Edits to a minibinder against a Rieske domain-containing protein

The target is a bacterial Rieske domain-containing protein.

Target sequence: MASQNRKGTVSLRQVSGSARSKKVRIDLGEEATFTRFPAPVKVGDASYFLVRGRDGYKLLSTVCPHQGGEVMDEGDNLFVCDGHGWQYHKTEGTCEGKPDFRMKAFLVTLNGNHLIALVPDE

Starting binder sequence: NLSYYRSPEVQEKYKNIMLDLYFKVMDELYDNPTEEIVRYYIDYVKGIMKDYRKKGINVNVSSQLYEDAQDILAEL

All structures here are modeled, and every effect on binding is a prediction drawn from them, not a measurement.

The first design makes the edit Y22→V in binder helix 1, where the tyrosine rests against target L118. Introduced into this binder, Y22→V is a predicted setback for binding, so the starting sequence remains the current lead. The variant cannot be placed reliably on the target. Valine is hydrophobic but much shorter than tyrosine, and it may fail to reach the leucine.

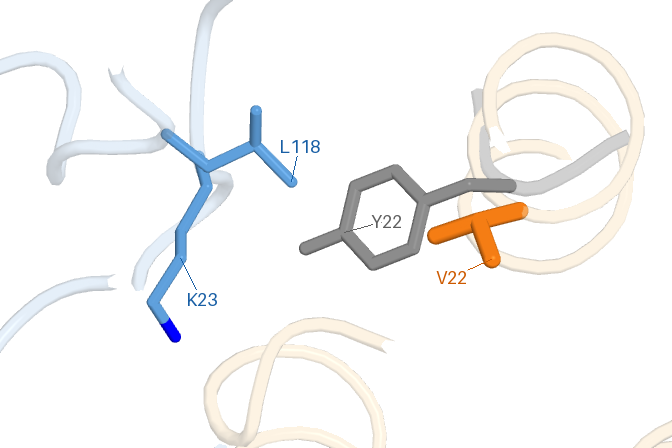
Y22→V overlaid on the earlier pose near target K23 and L118, with the old side chain in gray, the new one in orange and target residues in blue. Here and below, any dashes link polar atoms that lie close in one sampled model; the text counts only contacts that most of the models share.

Y30→V replaces a helix 1 tyrosine that lies against target R20, S21 and K22 and hydrogen-bonds to the S21 backbone. The Y30→V variant is predicted to bind about as strongly as the current lead and is not carried forward. The binder adopts a different pose, with V30 against target K23. A smaller nonpolar side chain can apparently find substitute packing here.

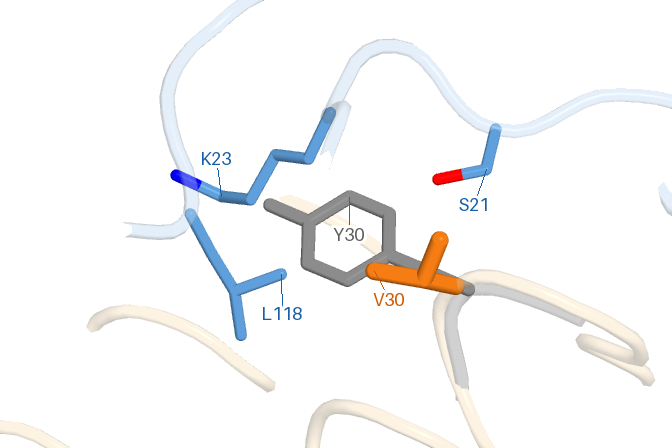
Y30→V with target S21, K23 and L118, the old binder overlaid on the new pose.

Y30→D changes the same tyrosine, the binder's contact with the target stretch from R20 to K22. In this variant, the binder's modeled hold on the target is weaker, and the edit is dropped. No dependable pose emerges. Since valine is tolerated, loss of the ring alone is an unlikely cause. A short, charged side chain probably packs poorly here, despite the basic target residues nearby.

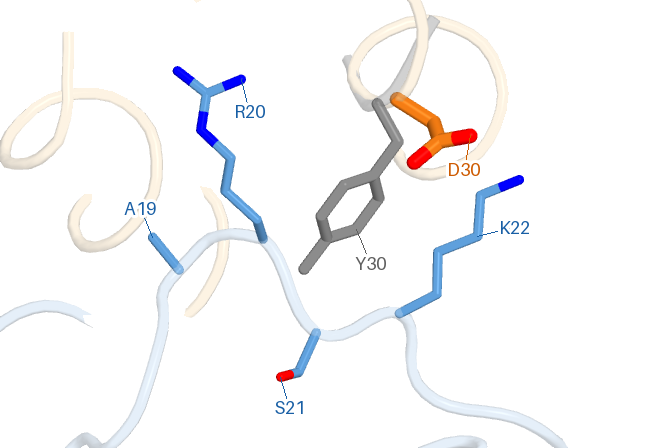
Y30→D overlaid on the earlier pose, with target A19, R20, S21 and K22.

E75→F alters a helix 3 glutamate that only grazes target R6 and R20. Predicted affinity is similar to that of the current lead, which is retained. F75 packs against target V15 and A19, while binder K15 loses its contact with target T109 and binder F23 its contact with target V24. The new hydrophobic packing may simply offset these losses.

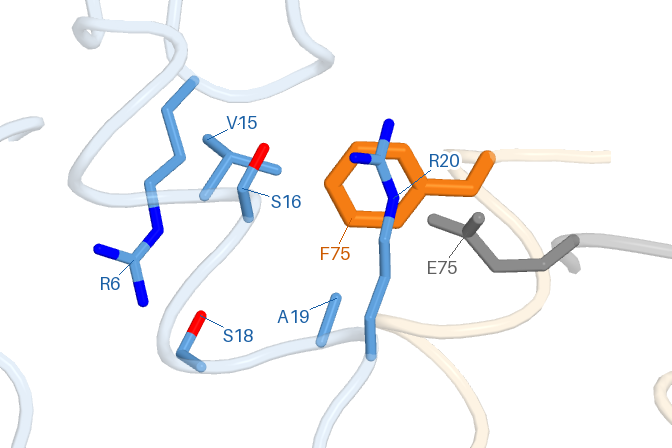
E75→F with target R6, V15, S16, S18, A19 and R20.

Y22→T puts threonine in place of the helix 1 tyrosine that meets target L118. In this binder, the edit is a computed setback for binding and is not kept. As with valine, the model gives no trustworthy placement. Both replacements are short and β-branched, which suggests that the position needs a longer reach, a residue better suited to a helix, or both.

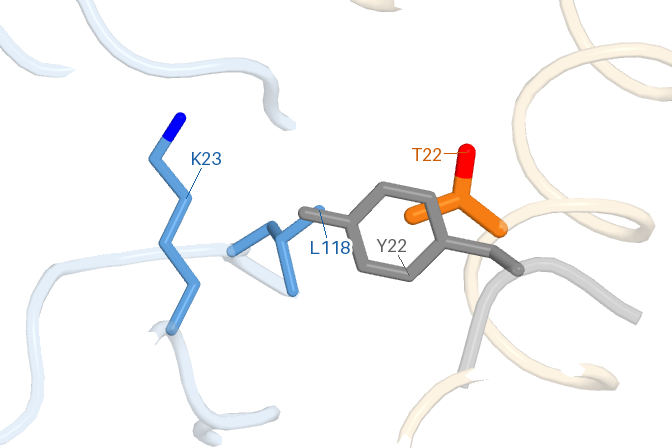
Y22→T with target K23 and L118.

N16→E changes a helix 1 asparagine in marginal contact with target N111. The N16→E variant is expected to bind more strongly, and it becomes the current lead. E16 has no persistent partner on the target, the pose shifts, and binder F23 leaves target V24. These contacts do not explain the gain, although added negative charge could suit a target surface rich in lysine and arginine.

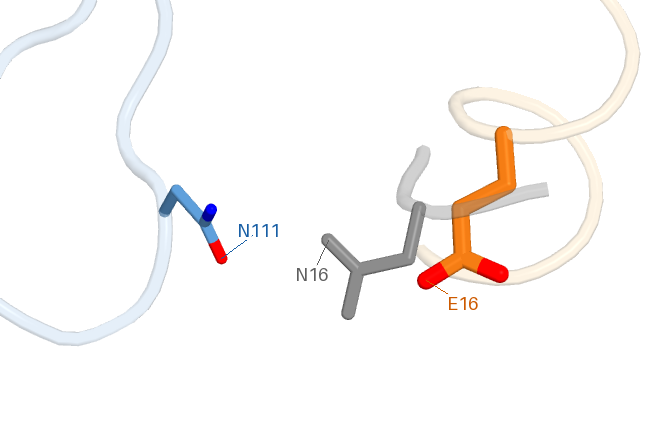
N16→E with target N111.

The next design adds S63→K/E67→L in helix 3, where neither original residue makes a lasting contact with the target. In this variant, the binder's predicted hold is much stronger, and it becomes the current lead, with N16→E retained. K63 lies against target D55 and forms salt bridges with target D55 and E92, though it also comes near the like charge of target K58. L67 packs against target R102.

The pose shifts as well. Binder L19 and P33 now meet target T109 and R20, respectively, and binder N58 replaces N60 in hydrogen-bonding to the target D55 backbone. Binder K15 leaves target T109, and binder Y30 loses its bond to the target S21 backbone. The lysine plausibly exploits an acidic spot on a largely basic surface, while the leucine may cover the aliphatic part of the arginine. Because the edits arrive together, neither can be credited alone.

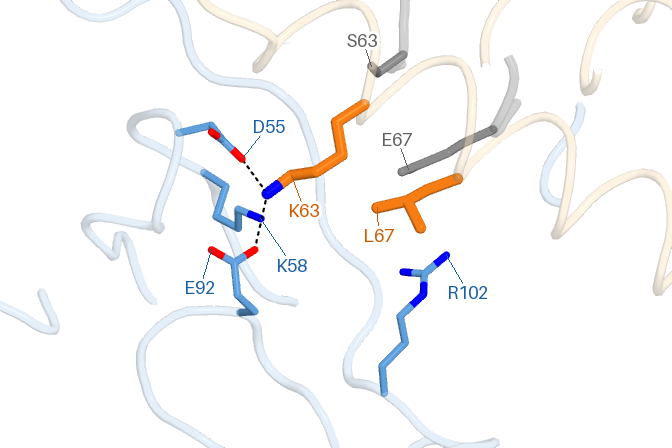
S63→K/E67→L with target D55, K58, E92 and R102.

Y22→I/D71→N changes both the helix 1 tyrosine on target L118 and a helix 3 aspartate that forms salt bridges with target R102 and K104. Computed affinity is far lower than that of the current lead, and the pair is discarded. The variant's pose is too uncertain to assign contacts. Isoleucine is another β-branched replacement for the ring, and asparagine lacks the charge needed for salt bridges, so either edit or both could be responsible.

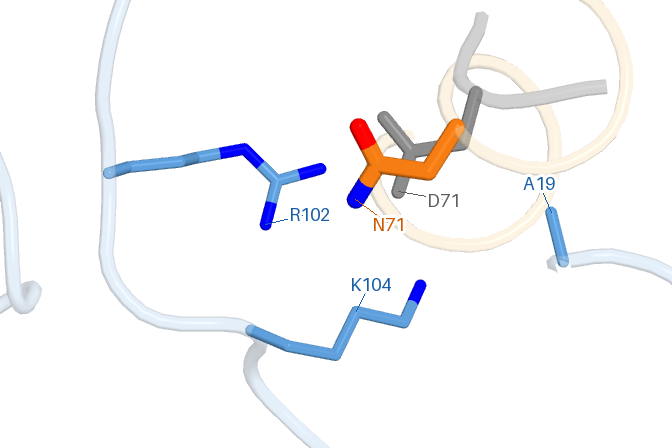
D71→N overlaid on the earlier pose, with target A19, R102 and K104.

R53→H replaces a helix 2 arginine that just brushes target D55. Introduced into the current lead, it is a large predicted setback for binding and is not adopted. H53 makes no stable target contact, and the binder shifts. Binder P33 loses target R20, and binder N58 and V59 lose target D55. Meanwhile, binder K15, F23 and D27 regain their starting contacts with target T109, V24 and K22, respectively. The arginine may act indirectly, helping to hold the neighboring binder loop beside target D55.

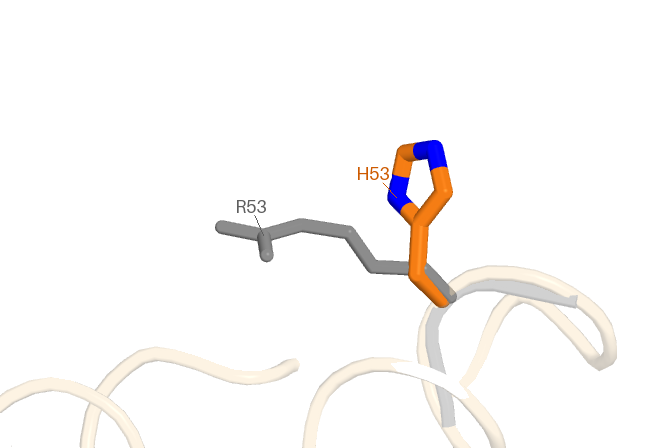
R53→H, with the old binder overlaid on the new pose and no target residue close enough to draw.

M18→E alters a helix 1 methionine with no regular target partner. The variant probably binds as strongly as the current lead, according to the model, and is set aside. E18 also stays off the target. The backbone of binder L67 gains a hydrogen bond to target R102, and binder L19 loses target T109. Extra negative charge on helix 1 thus does not seem to be a general advantage.

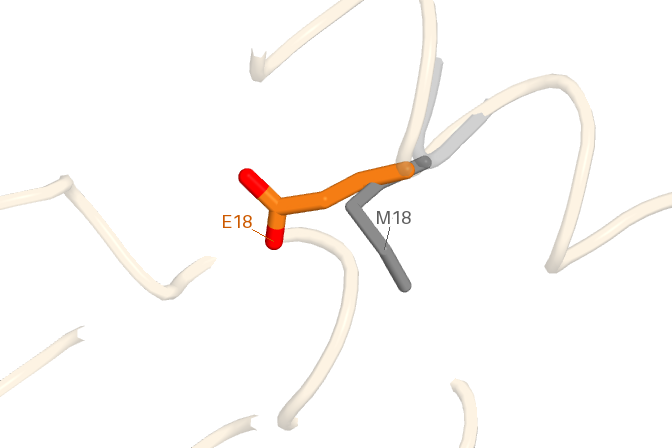
M18→E, with no target residue near enough to show.

S62→L changes a helix 3 serine that does not itself engage the target. In this variant, the binder's computed hold is much weaker, so serine stays. L62 finds no steady partner either, but binder V59 loses target D55, and binder N60 loses both its packing against target G56 and its hydrogen bond to the target Y57 backbone. Binder D68 gains a salt bridge with target K23. The bulkier side chain may distort the junction between the loop and helix 3, displacing the neighbors that do touch the target.

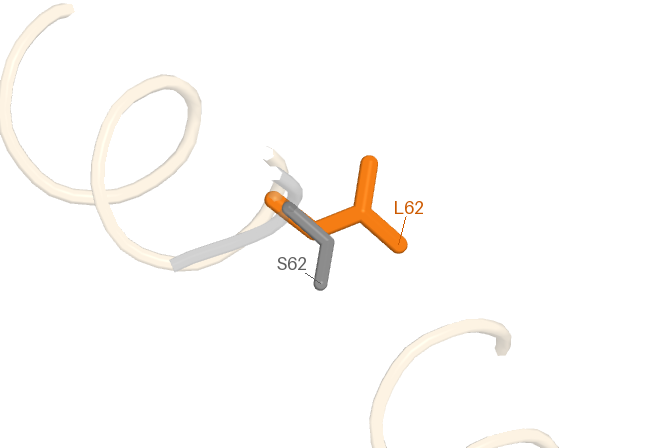
S62→L, with the old binder superimposed on the new pose and no target residue in drawing range.

L2→N/V10→G edits the binder's N-terminal loop and helix 1, at positions without sustained target contact. Predicted affinity is about level with the current lead, and neither edit is kept. The new residues likewise make no lasting contact, and binder L19 loses target T109. Glycine often destabilizes helices, but the pair shows no clear cost here, perhaps because both sites lie away from the interface.

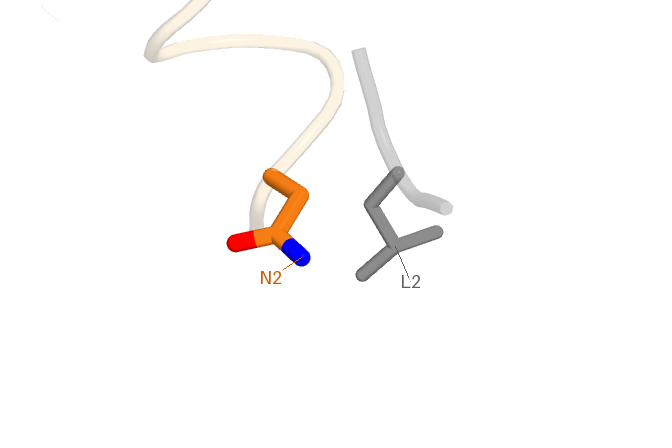
L2→N, with no target residue close enough to appear.

Y40→F removes the hydroxyl from a helix 2 tyrosine that has no consistent contact with the target. In this binder, it is a neutral change for predicted binding, and the current lead stands. F40 also remains outside the interface, which probably accounts for the tolerance. Binder K15 takes over from L19 against target T109, and binder K63 no longer packs against target D55.

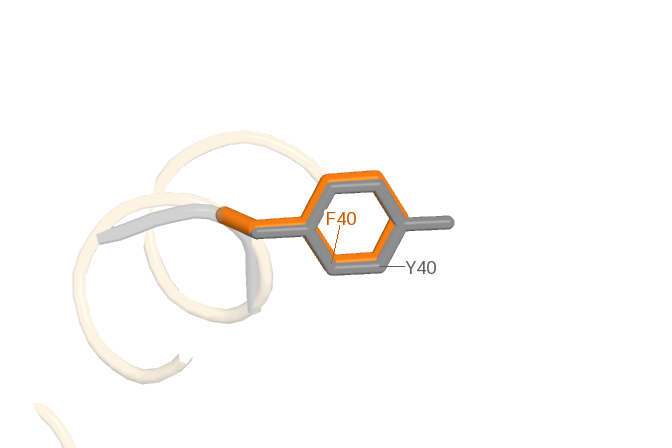
Y40→F, with the old binder overlaid on the new pose and no target residue near enough to draw.

E75→Q changes the helix 3 glutamate, which in the current lead rests on target A19 and hydrogen-bonds to its backbone. The variant is predicted to bind far less strongly and is dropped. Q75 lies against target L12 and R20 in a shifted pose. Binder E12 gains contacts with target N111 and G112, and binder K15 with target T109, but binder P33 loses target R20 and binder N58 and V59 lose target D55. The glutamate may help fix the present pose. That would fit the neutral result for E75→F, obtained when this position was scarcely engaged.

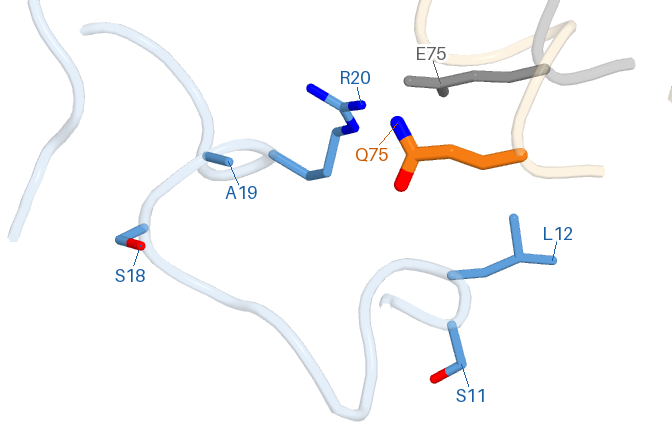
E75→Q with target S11, L12, S18, A19 and R20.

V61→H replaces a helix 3 valine seated on target L107. The binder's hold on the target is weaker in the model, and valine is retained. H61 still touches target L107 and adds packing and a hydrogen bond with target T109. Binder L19 and K63 lose their packing against target T109 and D55, respectively, but the same losses accompany the neutral Y40→F. A likelier cause is that the larger, more polar histidine suits the leucine surface less well, even with its added bond.

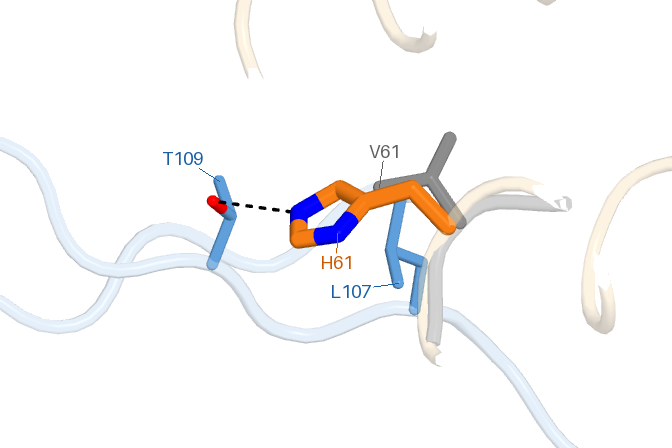
V61→H with target L107 and T109.

V25→A trims a helix 1 valine that makes no enduring target contact. Expected affinity is similar to that of the current lead, which stays in place. A25 is equally uninvolved, and binder L19 again loses target T109, a contact that appears to be dispensable.

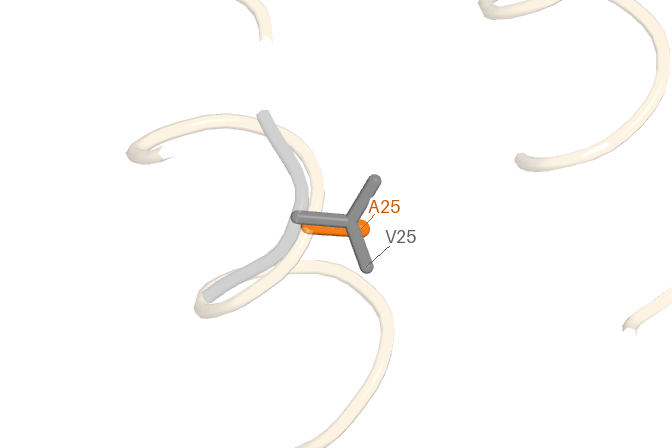
V25→A, with no target residue within drawing distance.

R53→N substitutes asparagine for the helix 2 arginine at the edge of target D55. Introduced into this binder, it is a large setback for modeled binding and is not kept. N53 has no steady target partner, and the pose moves. Binder K15, F23 and D27 gain contacts with target L110, V24 and K22, respectively, while binder P33, N58 and V59 lose the same contacts as with histidine. The agreement between these replacements suggests that arginine's length or positive charge supports the pose of the current lead.

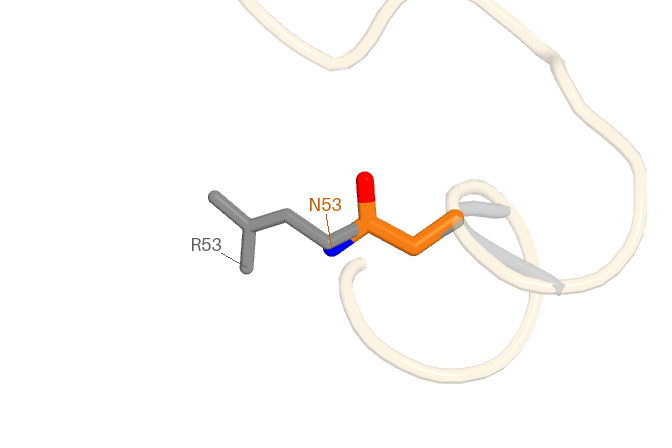
R53→N, with the old binder superimposed on the new pose and no target residue close enough to show.

N1→Q/Y4→F alters N-terminal loop residues of the binder that have no settled contact with the target. The variant is computed to bind about as strongly as the current lead and is not carried forward. Neither new residue engages the target, consistent with conservative edits outside the interface.

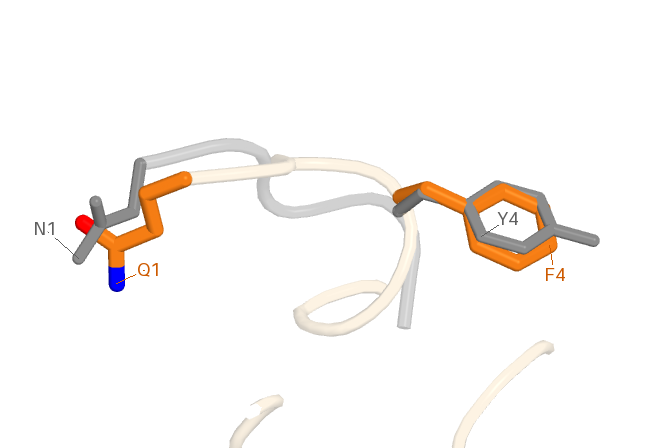
N1→Q/Y4→F, with no target residue near enough to be drawn.

The best design overall carries N16→E/S63→K/E67→L. It is predicted to bind far better than the starting binder, and its interface is modeled with confidence.

Final sequence: NLSYYRSPEVQEKYKEIMLDLYFKVMDELYDNPTEEIVRYYIDYVKGIMKDYRKKGINVNVSKQLYLDAQDILAEL

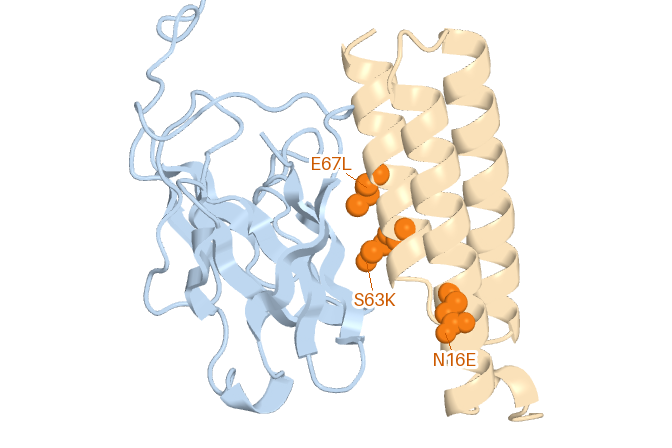
The whole final complex, with the target in pale blue, the binder in pale orange and the side chains that differ from the start as orange spheres.

The predictions favor a binder whose helix 3 matches the target's charges locally: lysine at 63 for target D55 and E92, and aspartates at 68 and 71 for target K104, with D71 also reaching target R102. Among these sit a compact nonpolar residue at 61 on target L107, glutamine at 64 bonded to the target A105 backbone, and leucine at 67 on target R102. Binder P33, I72 and a glutamate at 75 meet the target loop at A19 and R20, while binder N58 to N60 follow target D55 to Y57. On helix 1, the aromatic Y22 and F23 cover target L118, and glutamate is preferred to asparagine at 16 for reasons the contacts leave open. K63 and L67 are supported only as a pair, and the roles of unedited positions rest on modeled contacts alone.

The predictions disfavor short β-branched residues at binder position 22, aspartate at 30, histidine at 61 and glutamine at 75. They also favor keeping arginine at 53 and a small serine at 62, although neither has much direct contact with the target. The replacements tried at both positions disrupt the binder's contacts around target D55, and contacts gained elsewhere do not restore the predicted affinity.